Designing a minibinder for a PRC-barrel protein

A phenylalanine in a loop, with a glutamine on one side and an alanine on the other, is the most distinctive residue of the site we consider here. It belongs to our target, a PRC-barrel domain-containing protein from Catenulispora, and the sequence may represent just one domain of that protein.

Target sequence: MSTSTHIEITVGAAVRGDEGFVGEVEQIVLDPSGQFAKRISIRPRHEGGTARLIPAALLKAGPDGGMRLPRTLAGFEEFPPADGRDR

Starting minibinder, 81 residues: PEMVLDKNSNGGGLAIDLEDPNIVKFVRASPEMAKRVRRVFEKNKDKIYALLEKLKKEGKSKEEIGRRLLELFNRLMAEAQ

Predicted structure:
């Protein structure tokens, strides 16, 4: 069944993975025209953690206005860092 | 360069998922903007999805579809203000 759907992405939303809290939405990255949500920067709470750039399509709506990333913490840590470093 | 919304931003709006244009994304930096975006979308969603379907039948690219939907949505937001 093909129905219209929508997802709300809010700066500051908690992001939860398969094992609980992962981090918070820090930035929403759009294309230069401001039309397309491309990637979402998620910052883990612990001091040594690196914010990660997650393709926006992977984020699902979660409870209480938060977001759900269907990944383990290890999976989250495999995404590119949000500091702008090239691979 | 990319556009970025962060905690210091005062913006929001409609965005289209380039991998699945059937999924409309609302991006927001404030709760007040979120309420306005949601209200406008719900009141006008038939028009928005009718345009989406029309452009898909015309074979427009996902980028052009997003551009046209954003233009429509921005007009609807302005009319609701």

Structures and effects on binding alike are computed, not measured, each verdict reflecting how a structure prediction model rates the interface. Every mutant is made from the incumbent, the best design so far, and compared with it. The starting design is our first incumbent, and the model cannot place it on the target with confidence.

1. Problem: What happens when we change A to S at position 29, in a binder loop? Solution: The mutant is less likely to bind, by the model. Serine adds a hydroxyl to a small nonpolar side chain, but neither design has a reliable placement, so contacts cannot tell us why. A29 stays.

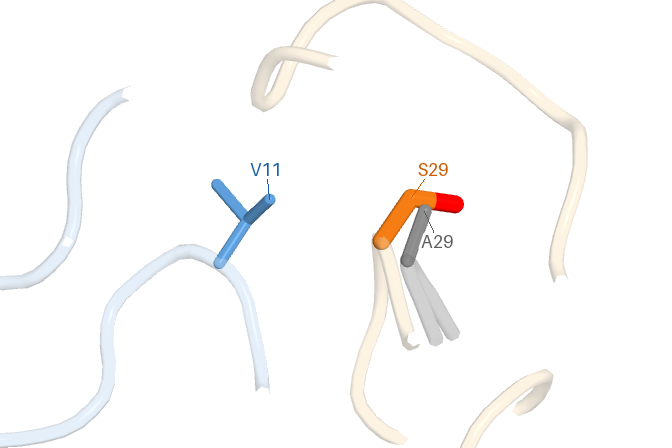
A to S at binder position 29 near target V11, with the old side chain gray, the new one orange and the target blue. Dashes in these pictures mark polar contacts in a single prediction; the text counts only contacts that most of the models share.

2. Problem: How does a charge reversal fare, D to K at position 17 in a binder loop? Solution: It is computed to be unfavorable. A short acid becomes a long base, yet with the docking uncertain before and after, we cannot blame any particular charge on the target. We keep D17.

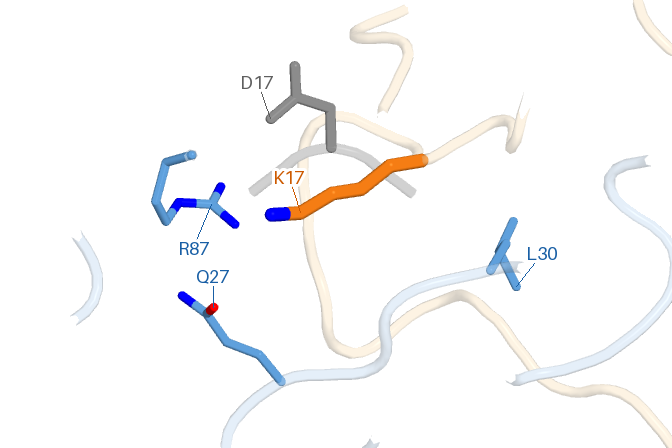
D to K at binder position 17, with the old binder laid onto the new pose and target Q27, L30 and R87 drawn.

3. Problem: Suppose we keep a charge and shorten its reach, with E to D at position 63 in the binder's second helix. What follows? Solution: The mutant is predicted to bind more weakly. Aspartate generally suits helices less well than glutamate, a possible reason, although there is no trustworthy interface to inspect. E63 remains.

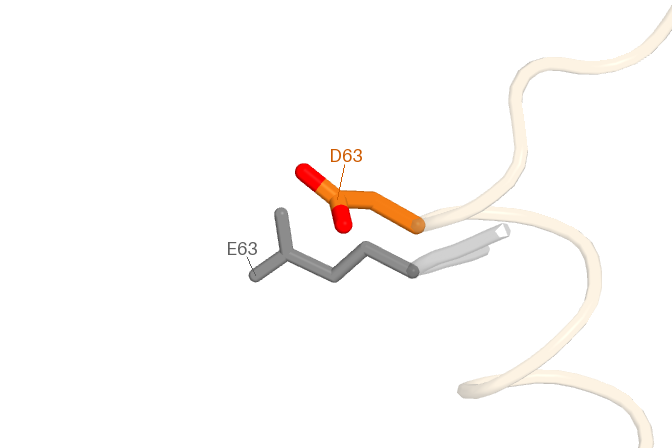
E to D at binder position 63, with the old binder laid onto the new pose and no target residue near enough to draw.

4. Problem: What do you expect from L to M at position 18, in a binder loop? Solution: By the model, binding becomes less likely. Both side chains are hydrophobic, methionine being unbranched and more flexible. The binder's position is still unsettled, leaving the cause unknown, and the incumbent stands.

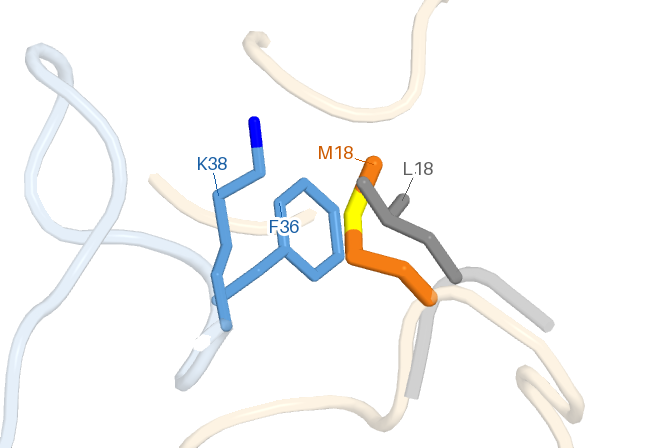
L to M at binder position 18, with target F36 and K38.

5. Problem: What comes of combining E to L at position 2, L to Q at position 18 and E to Q at position 63? Solution: The combination is computed to be unfavorable. It removes acids from a binder loop and the second helix, and makes loop position 18 polar. No dependable complex emerges, and we cannot separate the mutations' effects. None is kept.

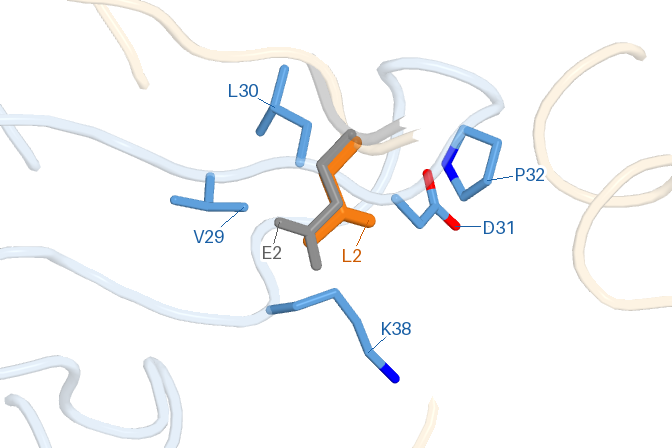
E to L at binder position 2, with target V29, L30, D31, P32 and K38.

6. Problem: How about L to P at position 18, F to Y at position 26 and R to S at position 28, all together? Solution: This mutant is far more likely to bind, by the model, and becomes the incumbent. We now have a placement we can read. In the binder's third strand, Y26 lies against target H6 and E8, and its backbone hydrogen bonds to the backbone of target I7 and I9. Binder S28 continues the pairing with target I9 and V11. This is how neighboring strands join into a sheet. Binder P18 has no consistent partner on the target, though proline may stiffen its loop. All three mutations go forward, and none can claim the credit alone.

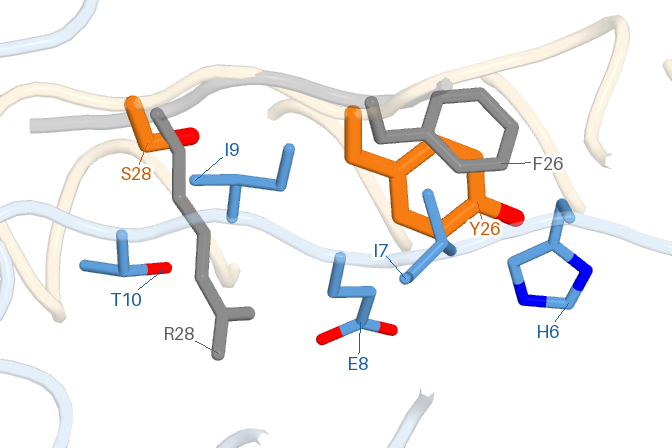
F to Y at binder position 26 and R to S at position 28, with target H6, I7, E8, I9 and T10.

7. Problem: What if that strand trades a ring for a branched chain, Y to L at position 26? Solution: The mutant is predicted to bind much more tightly, and L26 is carried forward. Like tyrosine, leucine rests on target H6 and E8 and pairs through its backbone with I7 and I9, so the local contacts do not explain the gain. Elsewhere, binder K25 gains a hydrogen bond to the backbone of target A56, binder R38 meets target E8, and binder K62 meets target F36, while binder M3 leaves target P32. Perhaps the smaller side chain lets the binder as a whole settle differently.

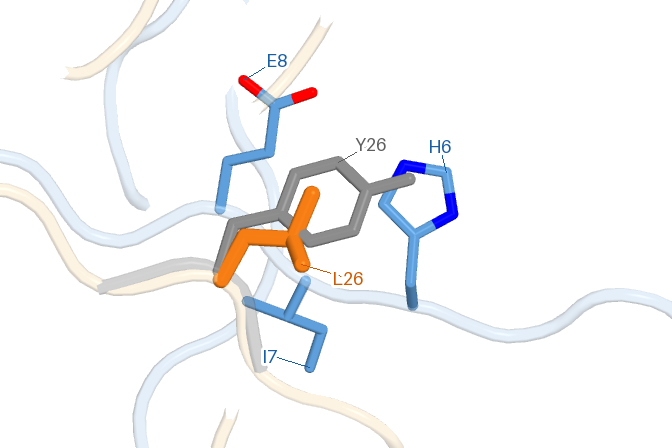
Y to L at binder position 26, with target H6, I7 and E8.

8. Problem: What is the effect of N to D at position 22, in a binder loop? Solution: Predicted binding is about the same. The amide and the acid each only graze target T5, so the new charge presumably has little to attract or repel. The incumbent keeps N22.

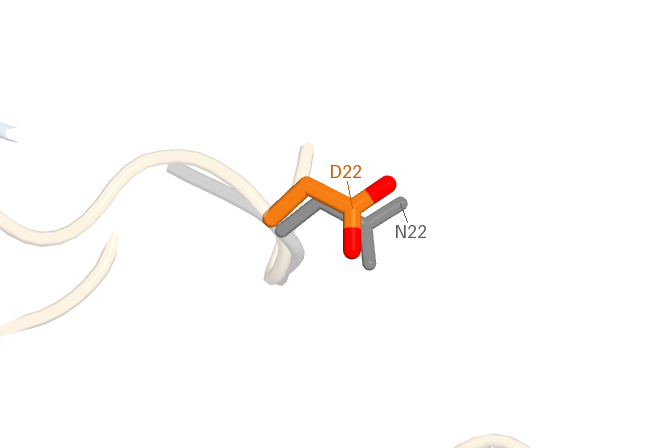
N to D at binder position 22, with no target residue close enough to show.

9. Problem: How does K to Y at position 25 fare, in the binder's third strand? Solution: It is computed to be favorable, and this mutant takes over as incumbent. Lysine offers a hydrogen bond to the backbone of target A56. Tyrosine instead bonds to the backbone of target A57 and nestles against I7, I9, A37 and A56. Those target side chains are all nonpolar, so a ring with a polar tip plausibly suits them, covering the patch while still supplying a hydrogen bond. Farther away, binder M3 now touches target G34, and binder P18 touches target K38.

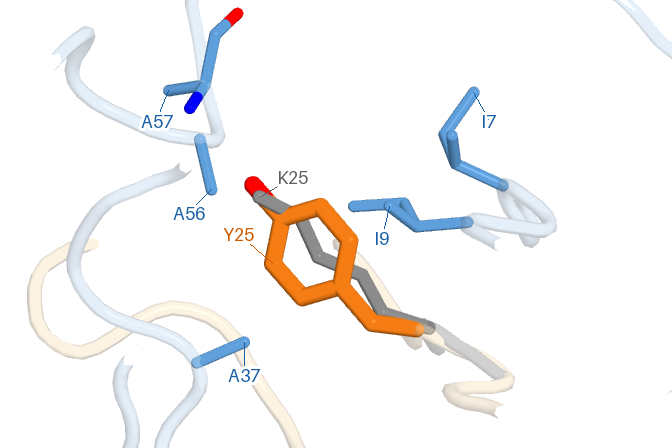
K to Y at binder position 25, with target I7, I9, A37, A56 and A57.

10. Problem: What results from V to I at position 4, S to D at position 28 and L to F at position 70? Solution: Together they are computed to be roughly neutral. In the binder's first strand, I4 keeps target Q27 and adds V29. In its third, D28 preserves the backbone pairing and adds target T10. In its second helix, F70 covers target G34 and Q35 as leucine does, and R67 reaches target Q35. However, binder A34 loses target T10, and binder K62 and E63 lose target F36. Gains and losses may cancel, and we keep none of these mutations.

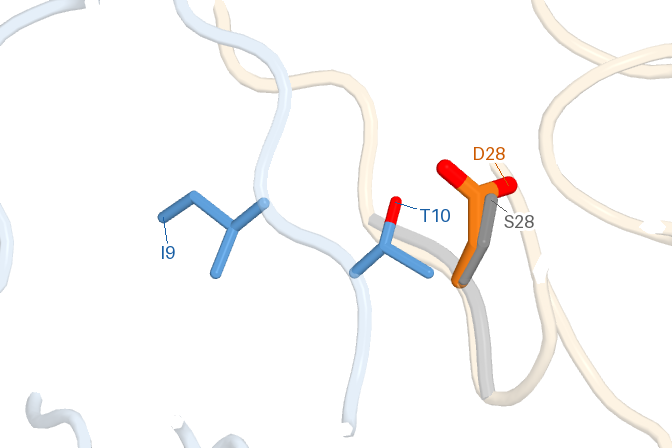
S to D at binder position 28, with target I9 and T10.

11. Problem: What does an aromatic ring do in the binder's first strand, with M to Y at position 3? Solution: The mutant is about as likely to bind as the incumbent, by the model. Tyrosine retains the backbone pairing with target L30 and the packing against L30 and G34, and also reaches P32. That extra contact appears to count for little, and M3 stays.

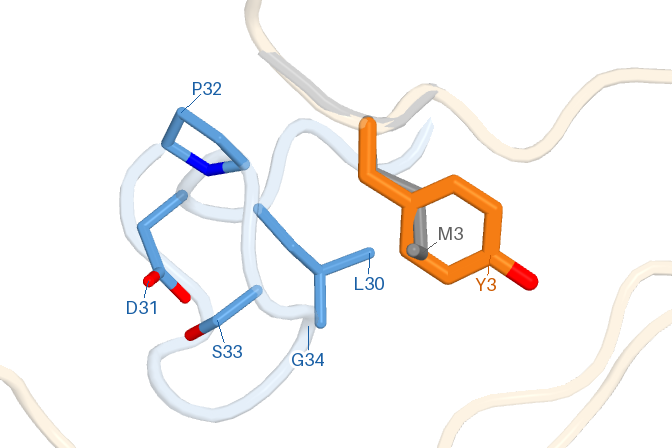
M to Y at binder position 3, with target L30, D31, P32, S33 and G34.

12. Problem: What do you predict for G to T at position 66, in the binder's second helix? Solution: The mutant is predicted to bind more weakly. Glycine only brushes target Q35, whereas threonine presses against Q35 and F36. Meanwhile binder A15 loses target F36, and binder L70 loses target G34. One reading is that the added bulk props the target loop away from its other partners, so a residue can gain contacts at the interface's expense. We retain G66.

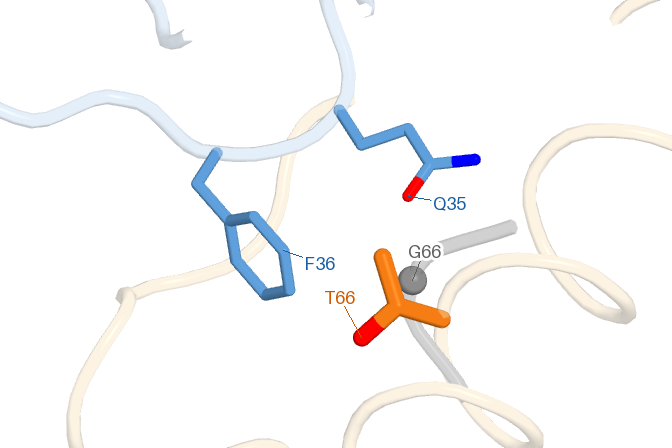
G to T at binder position 66, with target Q35 and F36.

13. Problem: What happens if we trim the binder's second strand, with I to V at position 16? Solution: Predicted binding hardly changes. Valine, like isoleucine, pairs with the backbone of target Q35 and A37 and leans on F36. Binder K62 slips off target F36, apparently at little cost. The backbone bonds evidently do not require the extra carbon, but the incumbent keeps I16.

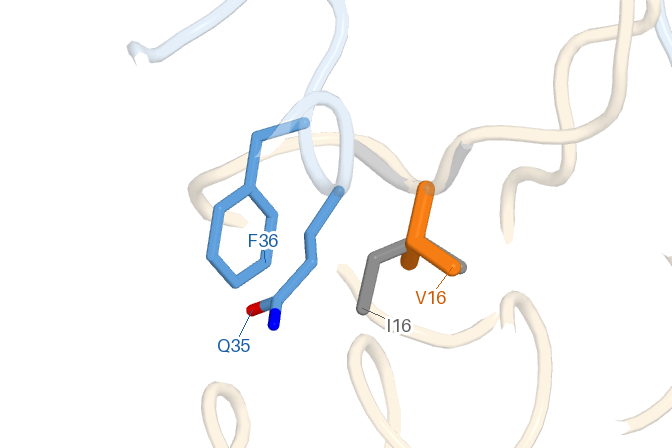
I to V at binder position 16, with target Q35 and F36.

14. Problem: How does the model judge I to M at position 23, in the binder's third strand? Solution: The mutation is computed to be about neutral. Either side chain makes only glancing contact with target T5 and I7, which may be why its shape matters little. Binder A15 picks up target Q35 with no evident benefit, and I23 remains.

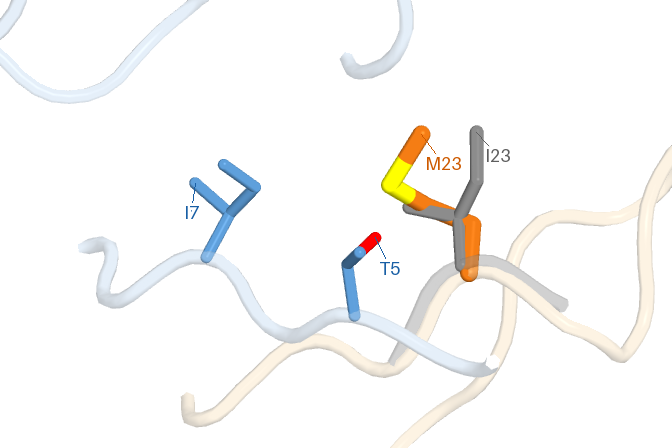
I to M at binder position 23, with target T5 and I7.

15. Problem: What does a hydroxyl bring to the binder's second strand, with A to S at position 15? Solution: The mutant is predicted to bind about as tightly as the incumbent. Serine holds alanine's contacts with target F36 and A37 and adds a hydrogen bond to the backbone of G34, while binder V27 reaches target L30. A hydroxyl must give up water to make such a bond, which could leave little net gain. A15 stays.

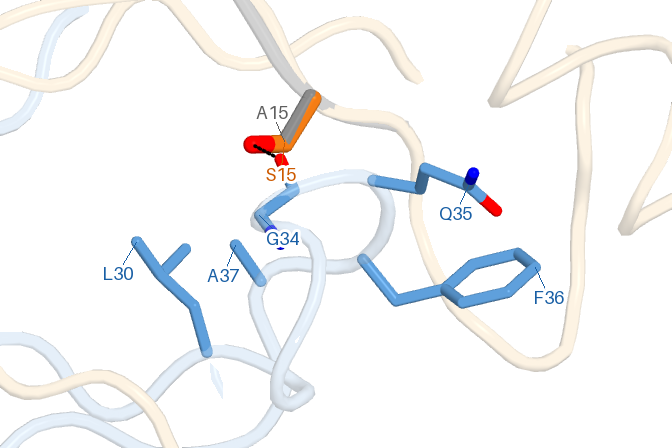
A to S at binder position 15, with target L30, G34, Q35, F36 and A37.

16. Problem: What about a positive charge in the binder's first strand, M to R at position 3? Solution: By the model, the likelihood of binding is essentially unchanged. Arginine still pairs with target L30 and lies against it, though the contact with G34 goes. Since methionine, tyrosine and arginine fare alike, what they share at target L30 probably matters more than their differing tips. We keep M3.

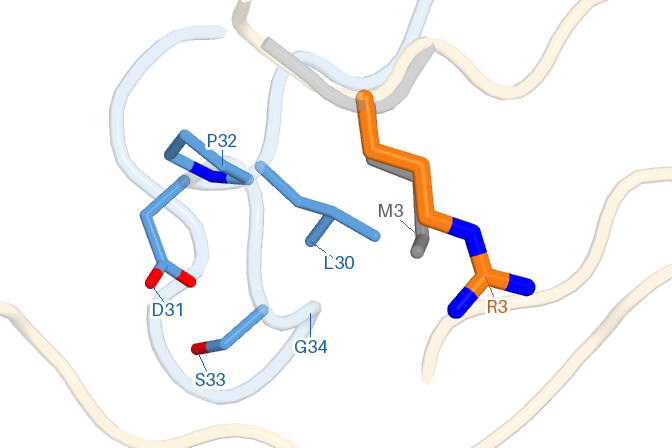
M to R at binder position 3, with target L30, D31, P32, S33 and G34.

17. Problem: What follows from moving a branch point, with I to L at position 16 in the binder's second strand? Solution: The computed effect is close to neutral. The backbone bonds to target Q35 and A37 persist, as does the contact with F36. Binder Y49 gains a hydrogen bond to the backbone of target H6, and binder K56 gains one to target S4. Possibly offsetting these, binder A15, E63 and L70 lose target A37, F36 and G34, respectively. The incumbent stands.

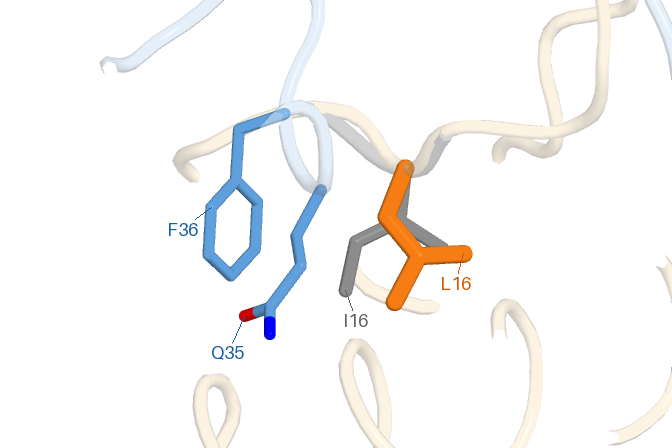
I to L at binder position 16, with target Q35 and F36.

The best design overall is mutant 9, which carries P18, Y25, L26 and S28. By the model, it is far more likely to bind than the starting design, and its interface is predicted with confidence.

Final sequence: PEMVLDKNSNGGGLAIDPEDPNIVYLVSASPEMAKRVRRVFEKNKDKIYALLEKLKKEGKSKEEIGRRLLELFNRLMAEAQ

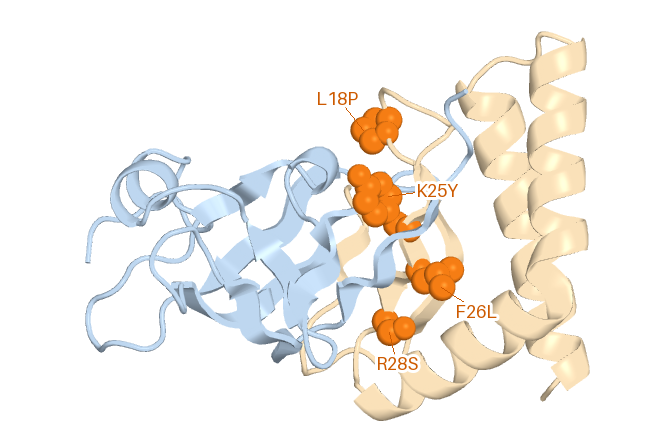
The whole final complex, with the target pale blue, the binder pale orange and the side chains that differ from the start as orange spheres.

So what does this target want from a binder? The predictions favor strands that pair with its backbone. Binder N22, V24, L26 and S28 run along target T5, I7, I9 and V11. Binder M3 and L5 pair with target L30 and I28, and binder I16 with target Q35 and A37.

On that framework, the clearest predicted preferences are leucine over tyrosine at binder position 26, beside target H6 and E8, and tyrosine over lysine at position 25, against the nonpolar patch of target I7, I9, A37 and A56. Binder P18 and S28 are supported only as part of a group. In the final model, binder R38 forms a salt bridge with target E8, while binder A15, I16, P18, K62 and E63 surround target F36.

The predictions leave room at binder position 16 for isoleucine, valine or leucine, at position 15 for alanine or serine, and at positions 3, 22 and 23 for the alternatives tried. They favor glycine over threonine at position 66, which suggests avoiding extra bulk there against target Q35 and F36, and they give no reason to add a contact merely for its own sake.